Client: The target is a Sel1 repeat family protein from Oceanospirillales: MKYLLILLITLFFPTVSFGETKESMCLSYVAITGNIKKAHEYQPCLDASDLGIGSAQYSVGMSYGYAGKNDLEERYYRLAANNSNIAAYLSLGHVLRENSPWKAIYWYQRYAATKADGYGYAAILISNLFSELGDASQAEYWLEVCKLSPYKGCTNAYNKKL

The starting binder is a nanobody, numbered sequentially: QVQLVESGGGSVQAGGSLRLSCAASGKTFFTYFMGWFRQAPGKEREGVAALLISSPRTYYADSVKGRFTVSLDNAKNTVYLQMNSLKPEDTALYYCAAILVFPPRRDDKGDDDYWGQGTQVTVSA

In silico complex, binder last:
Amino acid sequence: MKYLLILLITLFFPTVSFGETKESMCLSYVAITGNIKKAHEYQPCLDASDLGIGSAQYSVGMSYGYAGKNDLEERYYRLAANNSNIAAYLSLGHVLRENSPWKAIYWYQRYAATKADGYGYAAILISNLFSELGDASQAEYWLEVCKLSPYKGCTNAYNKKL
Amino acid sequence: QVQLVESGGGSVQAGGSLRLSCAASGKTFFTYFMGWFRQAPGKEREGVAALLISSPRTYYADSVKGRFTVSLDNAKNTVYLQMNSLKPEDTALYYCAAILVFPPRRDDKGDDDYWGQGTQVTVSA
């Protein structure tokens, strides 16, 4: 009696729990096929994005970028950033820098604040934007942040003109 | 720009092992996925194994699951492919590839921009 009940419980639970998550299906599709350009057409990626999975949202955003759908690209990067995907911080900076340079600075600063390996690169991008906006003090500050990092490309267009 | 250089290919008998290396240089902090693809003579290029750089999740083609292991050495910017229990059908030119955080250009041909030159793996019966 006791062992029969235990056996039934174990048989019931394994049959309920099988299946691949929408996140795993999306990221496996991107990683193994290398088909990031189609992620916005792959239903498991859309489903994972609707569930708030930042890596899926970022992958869909990149996919729309390849398709030239700039508004959708930015929208999905914002979703991913709101779900703590730090790659989206850099990509938001990039897509916003021409038309919304203050917003681009904000997102690059968010990336630099994570202390990710690319923080020096973000710092030089911030310095360049402040130079373009005419804020030499902030441009110099962020150039110095870059120079204190391991990044070796700490030269901005402002300094080249000098 | 990211440059990828593969090494570690060679000839082995069936059941043998090889370890491939892919050394990345340049702006490597942009890397989102790194992985391995292969192309056998007369066949289309196919994905083998990859990892997500920011969260060390790994992904494998069904044909290599349990035999191949992909790993990352962040300090060296190097991705490895450990290939065990090799079979003649694993014979191919193996390429390292990277998907970056910033797409290179919207009119770019895509994945081809960030590929290594390839390293040959030959498995004899």

Consultant: Every structure and effect on binding here comes from computation, not measurement.

Client: Binder F30 in CDR1 rests on target Y121, while D107 in CDR3 has no steady contact. Should F30I+D107T bind worse than the starting design?

Consultant: No, it is predicted to bind better, and becomes the parent sequence. I30 still meets target Y121, binder K27 joins it, and T107 stays free. Position 30 apparently needs no aromatic ring, though either swap could explain the gain.

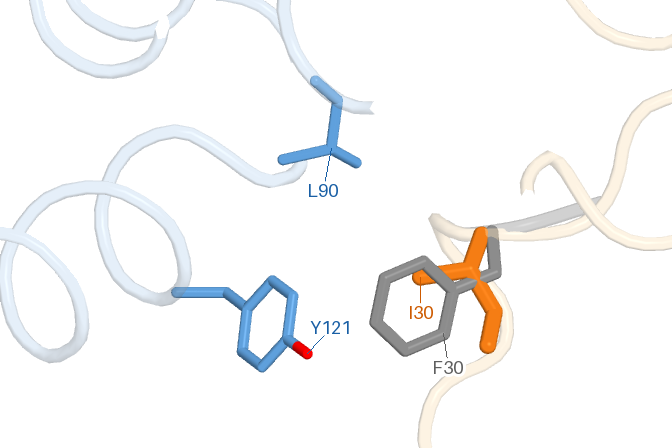
F30I near target L90 and Y121, with the old side chain gray, the new one orange and target residues blue. Dashes in these pictures mark polar contacts in a single prediction; some don't hold up in repeat predictions, and the text doesn't count them.

Client: Binder L52 in CDR2 and K109 in CDR3 lack steady contacts, and R106 grazes target G68. Is binding worse or better with L52Y+R106P+K109D?

Consultant: Far worse, by prediction, with no reliable binding pose. Losing two positive charges and adding a negative one may matter, but the old contacts don't explain it.

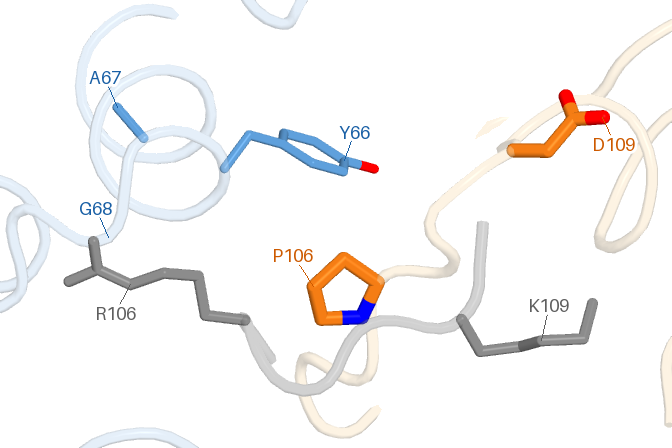
R106P+K109D overlaid on the parent's pose, near target Y66, A67 and G68.

Client: Binder I99 in CDR3 brushes target V30, I36 and M62, while I53 and R105 hold nothing steadily. Does I53L+I99L+R105K improve or worsen binding?

Consultant: It worsens predicted binding. L99 settles against target I36 and M62, and the other two stay free, but binder F29 loses target D117 and binder Y59 loses target A31. Closer packing in one spot may cost fit elsewhere.

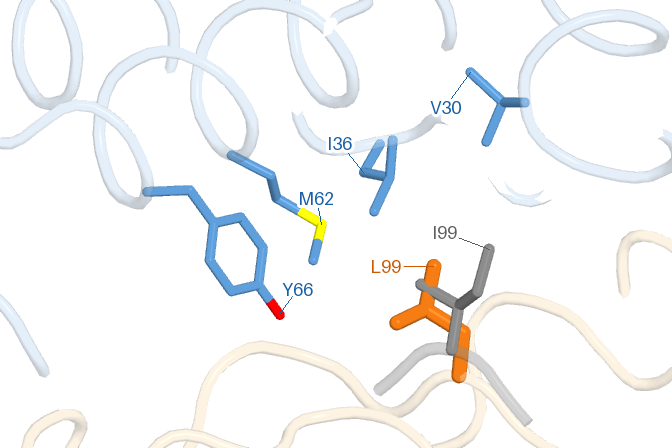
I99L near target V30, I36, M62 and Y66.

Client: Binder F102 in CDR3 lies against target H94. Is L52Y+F102P tolerated without loss of affinity?

Consultant: No, predicted affinity falls. Y52 reaches target L27, while P102 meets target M62 and makes a backbone hydrogen bond to H94. However, the pose shifts: binder T28 and I30 gain contacts, but K27 leaves target Y121 and F29 leaves target D117 and G118. That CDR1 rearrangement may be the cost.

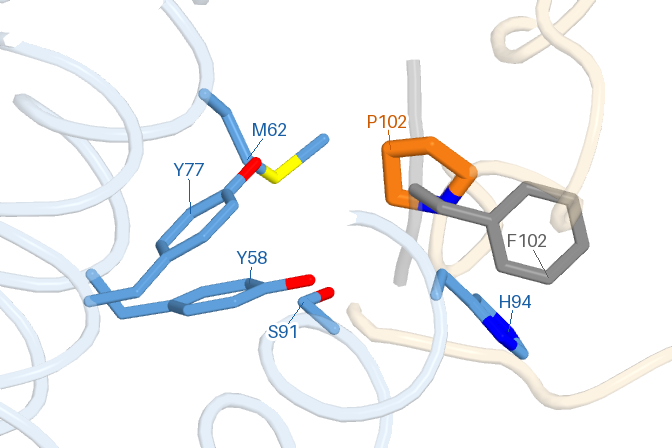
F102P near target Y58, M62, Y77, S91 and H94.

Client: Binder R57 in CDR2 forms a salt bridge with target E23, and F102 touches target H94. Should R57P+F102Y bind worse than the parent sequence?

Consultant: Yes, the prediction is far worse, with no dependable pose. Proline removes the charge pair and constrains the backbone, while tyrosine adds a hydroxyl to accommodate. Either could be responsible.

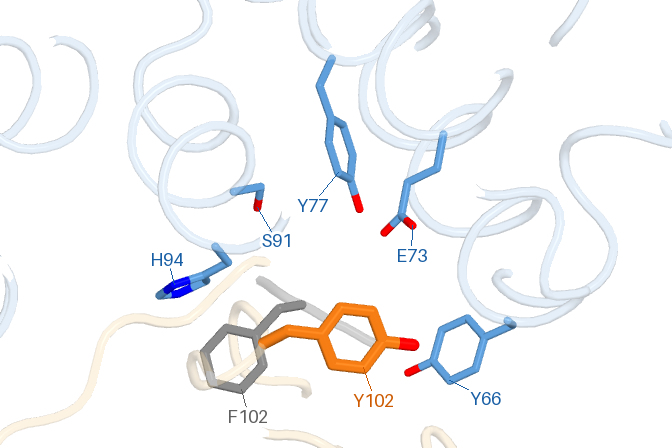
F102Y near target Y66, E73, Y77, S91 and H94.

Client: Binder V101 touches target A87 and L90, and its backbone hydrogen-bonds to Y58 and S91. Binder I30 meets target Y121, and R106 skims G68. Is binding worse or better with I30L+V101I+R106P?

Consultant: Better, as modelled, so this becomes the parent sequence. L30 keeps target Y121, I101 keeps A87 and L90 without the hydrogen bonds, and P106 skims Y66 and G68. Binder Y59 loses target A31. Isoleucine may fill its nonpolar patch better, or proline may steady CDR3. Evidently R106P is not always harmful.

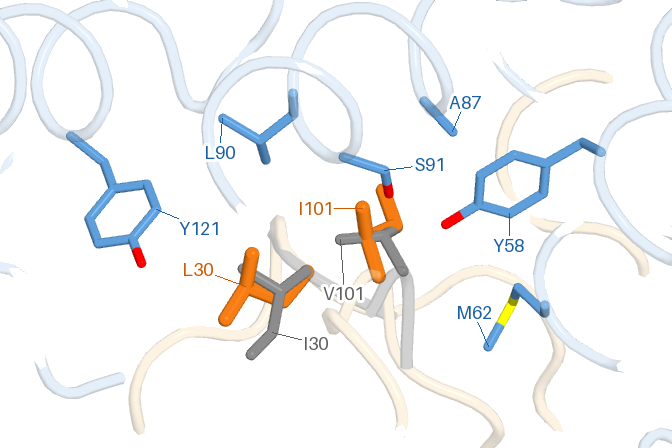
V101I+I30L near target Y58, M62, A87, L90, S91 and Y121.

Client: Binder Y32 in CDR1 hydrogen-bonds to the backbone of target S55 and lies against Y58 and A87. Binder P106 is peripheral. Does Y32N+P106G improve or worsen binding?

Consultant: It greatly worsens predicted binding, leaving no credible pose. Asparagine lacks tyrosine's reach and broad ring, and glycine may loosen CDR3.

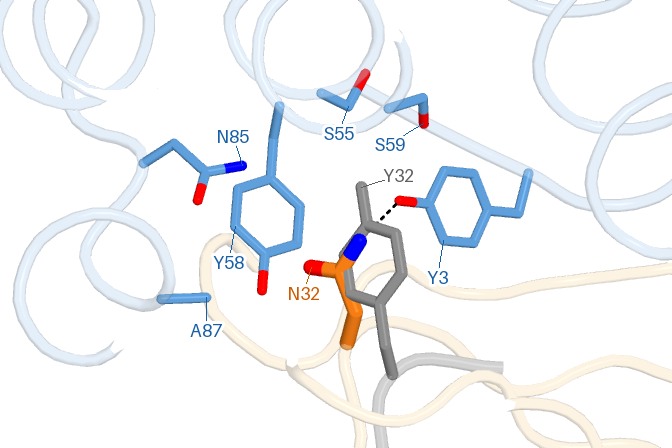
Y32N near target Y3, S55, Y58, S59, N85 and A87.

Client: Binder I99 lightly touches target V30, I36 and M62, and K109 has no steady partner. Is I99F+K109R tolerated without loss of affinity?

Consultant: No, a large loss is predicted. R109 hydrogen-bonds to the backbone of target G65, and binder D112 to target Y66, but F99 has no steady contact. The ring may fit poorly; the added hydrogen bonds don't account for the outcome.

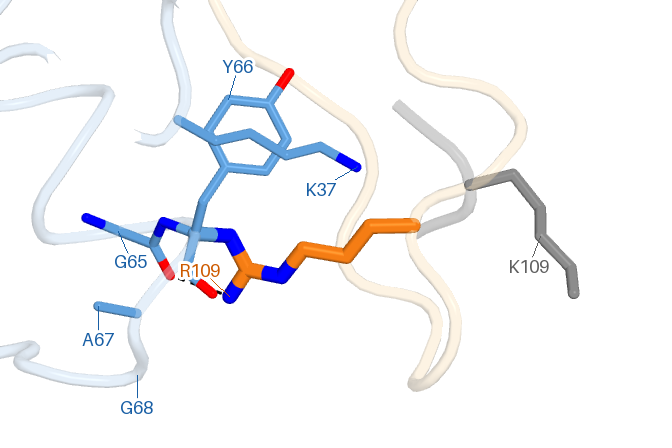
K109R near target K37, G65, Y66, A67 and G68.

Client: Binder L30 rests on target Y121, and R105 has no lasting contact. Should L30D+R105L bind worse than the parent sequence?

Consultant: Yes, far worse in the prediction, and the pose becomes uncertain. Aspartate puts a negative charge where three hydrophobic residues have served, near target D117. That is a plausible cause, though R105L may contribute.

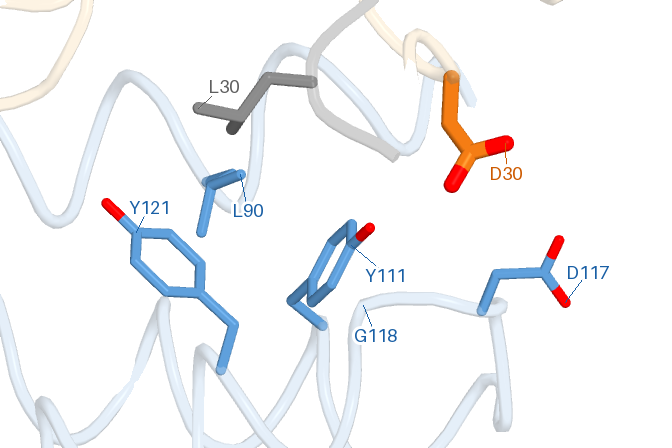
L30D overlaid on the parent's pose, near target L90, Y111, D117, G118 and Y121.

Client: Binder F102 now only grazes target Y58, M62, Y77 and S91, and D113 in CDR3 has no steady contact. Is binding worse or better with F102P+D113F?

Consultant: Predicted binding is better, making this the parent sequence. P102 sits on target M62 and F113 on target G34. Binder P104 gains target H94, D112 gains target K37, and D111 makes a backbone hydrogen bond to target Y66, though binder Y59 loses target S28. CDR3 seems to engage more broadly. F102P also appeared in a weaker variant, so its value may depend on the accompanying swaps.

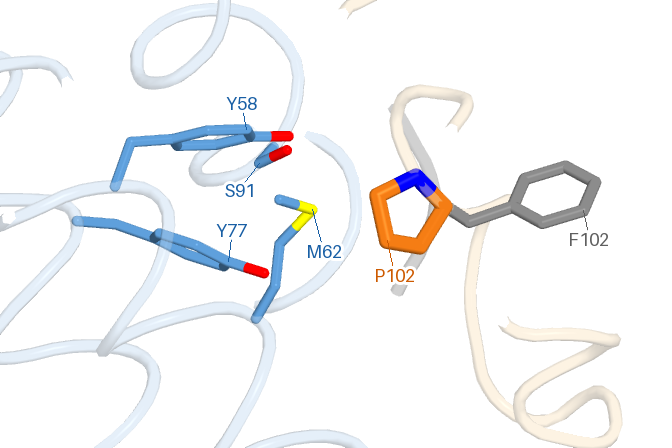
F102P near target Y58, M62, Y77 and S91.

Client: In CDR1, binder Y32 contacts target S55, Y58, M62 and A87, and F33 covers target L27, V30 and A31. Binder K109 now lies along target G65 and Y66. Does Y32R+F33D+K109W improve or worsen binding?

Consultant: It sharply worsens computed binding, and no trustworthy pose emerges. Two aromatic residues become charged against largely nonpolar surfaces, which is probably costly. Tryptophan's bulk could add to that.

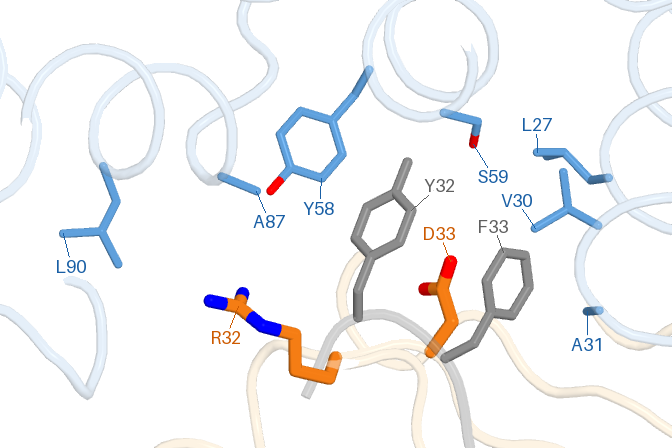
Y32R+F33D overlaid on the parent's pose, near target L27, V30, A31, Y58, S59, A87 and L90.

Client: Binder F29 in CDR1 spans target D117, G118, Y121 and Y151. Binder Y59 in CDR2 touches target L27 and I32, and G110 brushes Y66. Is F29I+Y59I+G110I tolerated without loss of affinity?

Consultant: No, predicted affinity drops. I29 retains only target G118, whereas I59 keeps its partners and adds S28, and I110 meets Y66. Binder R105 gains target V95, but D111 loses its hydrogen bond. My main suspect is position 29, where isoleucine covers less than a flat ring.

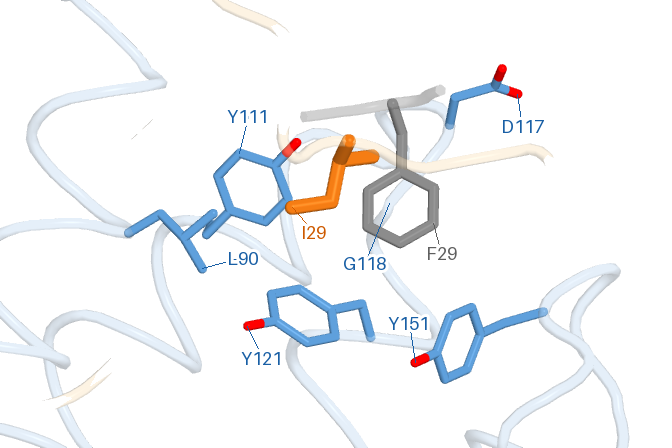
F29I near target L90, Y111, D117, G118, Y121 and Y151.

Client: In CDR3, binder L100 grazes target M62, G110 grazes Y66, and D112 lies against target K37. Should L100T+G110Y+D112Y bind worse than the parent sequence?

Consultant: Yes, it is expected to bind far worse, without a convincing pose. Two new rings may crowd the loop, and the negative charge beside target K37 disappears. The polar threonine could matter too.

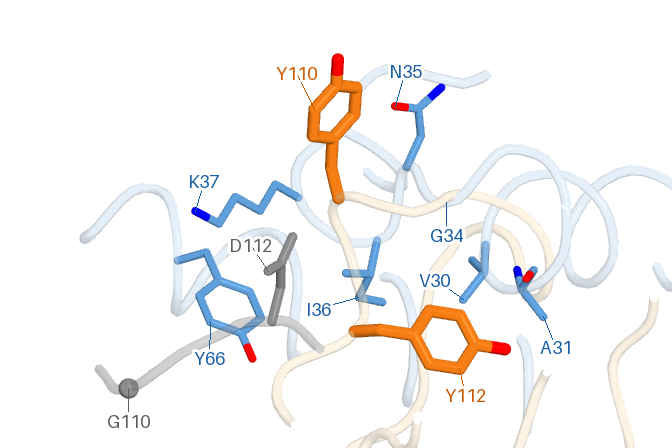
G110Y+D112Y overlaid on the parent's pose, near target V30, A31, G34, N35, I36, K37 and Y66.

Client: Binder Y32 reaches target S55, Y58, M62 and A87, and binder Y59 covers target L27 and I32. Is binding worse or better with Y32G+Y59R?

Consultant: Far worse, as predicted, with no reliable pose. Glycine removes a well-connected side chain entirely, while arginine brings charge to a hydrophobic patch. Both plausibly hurt.

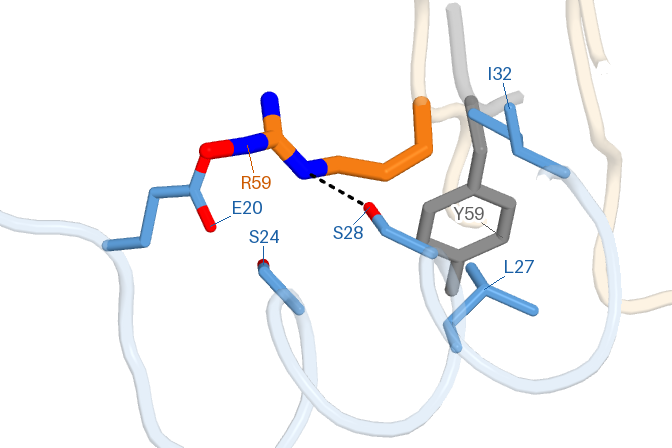
Y59R near target E20, S24, L27, S28 and I32.

Client: Binder A50 in CDR2 touches target A31, with binder F29 and Y32 placed as before. Does F29Y+Y32R+A50I improve or worsen binding?

Consultant: It worsens predicted binding greatly. Y29 keeps phenylalanine's partners, and I50 adds target L27. R32 meets target Y58 and hydrogen-bonds to S59, but loses S55, M62 and A87. Elsewhere contacts shuffle, with binder D112 trading target K37 for a hydrogen bond to Y66, and D111 losing its own. Every variant replacing binder Y32 fares far worse, which suggests it matters, although it never changes alone.

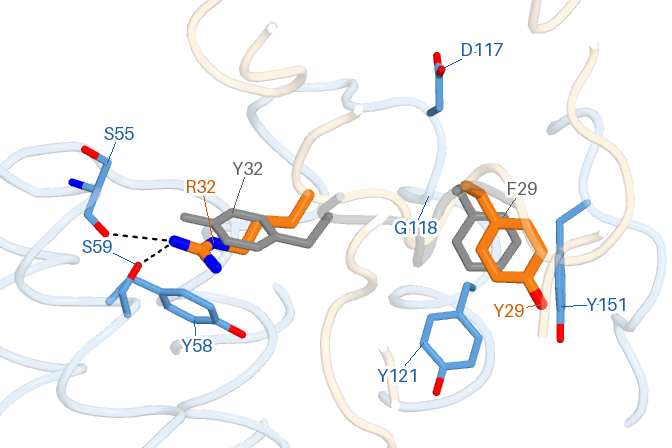
F29Y+Y32R near target S55, Y58, S59, D117, G118, Y121 and Y151.

Client: Which design comes out best overall?

Consultant: The one carrying F30L+V101I+F102P+R106P+D107T+D113F, predicted to bind far better than the start, with a confidently modelled interface: QVQLVESGGGSVQAGGSLRLSCAASGKTFLTYFMGWFRQAPGKEREGVAALLISSPRTYYADSVKGRFTVSLDNAKNTVYLQMNSLKPEDTALYYCAAILIPPPRPTDKGDDFYWGQGTQVTVSA

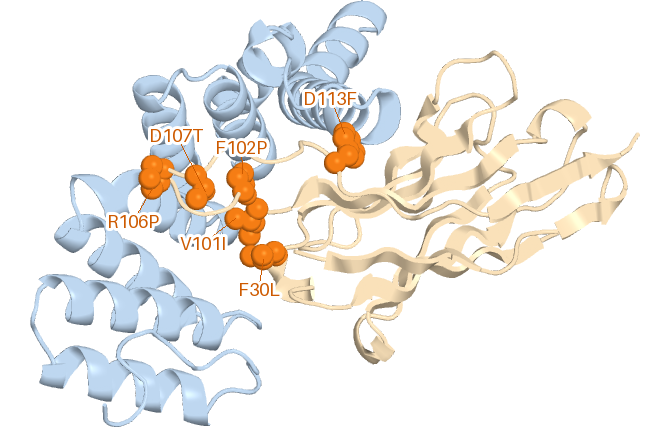
The whole final complex, with the target pale blue, the binder pale orange and side chains that differ from the start as orange spheres.

Client: What does this target want from a binder?

Consultant: The predictions favor aromatic residues in CDR1: F29 over target D117, G118, Y121 and Y151, Y32 between target S55, Y58, M62 and A87, and F33 on target L27, V30 and A31. Binder position 30 suits a hydrophobic residue, while A50 and Y59 extend the nonpolar cover along the target helix bearing L27 to I32.

In CDR3, they favor compact nonpolar side chains: I99 and P102 on target M62, I101 on target A87 and L90, and P104 and P106 at target H94 and E98. Further along, binder K109 and D111 engage target Y66, D112 meets target K37, and F113 covers target G34.

They argue against replacing Y32, putting charge at binder positions 30, 33 or 59, and adding bulk at 99 or 110. Because the swaps come in groups, those cautions remain inferences, and extra contacts alone do not guarantee better predicted binding.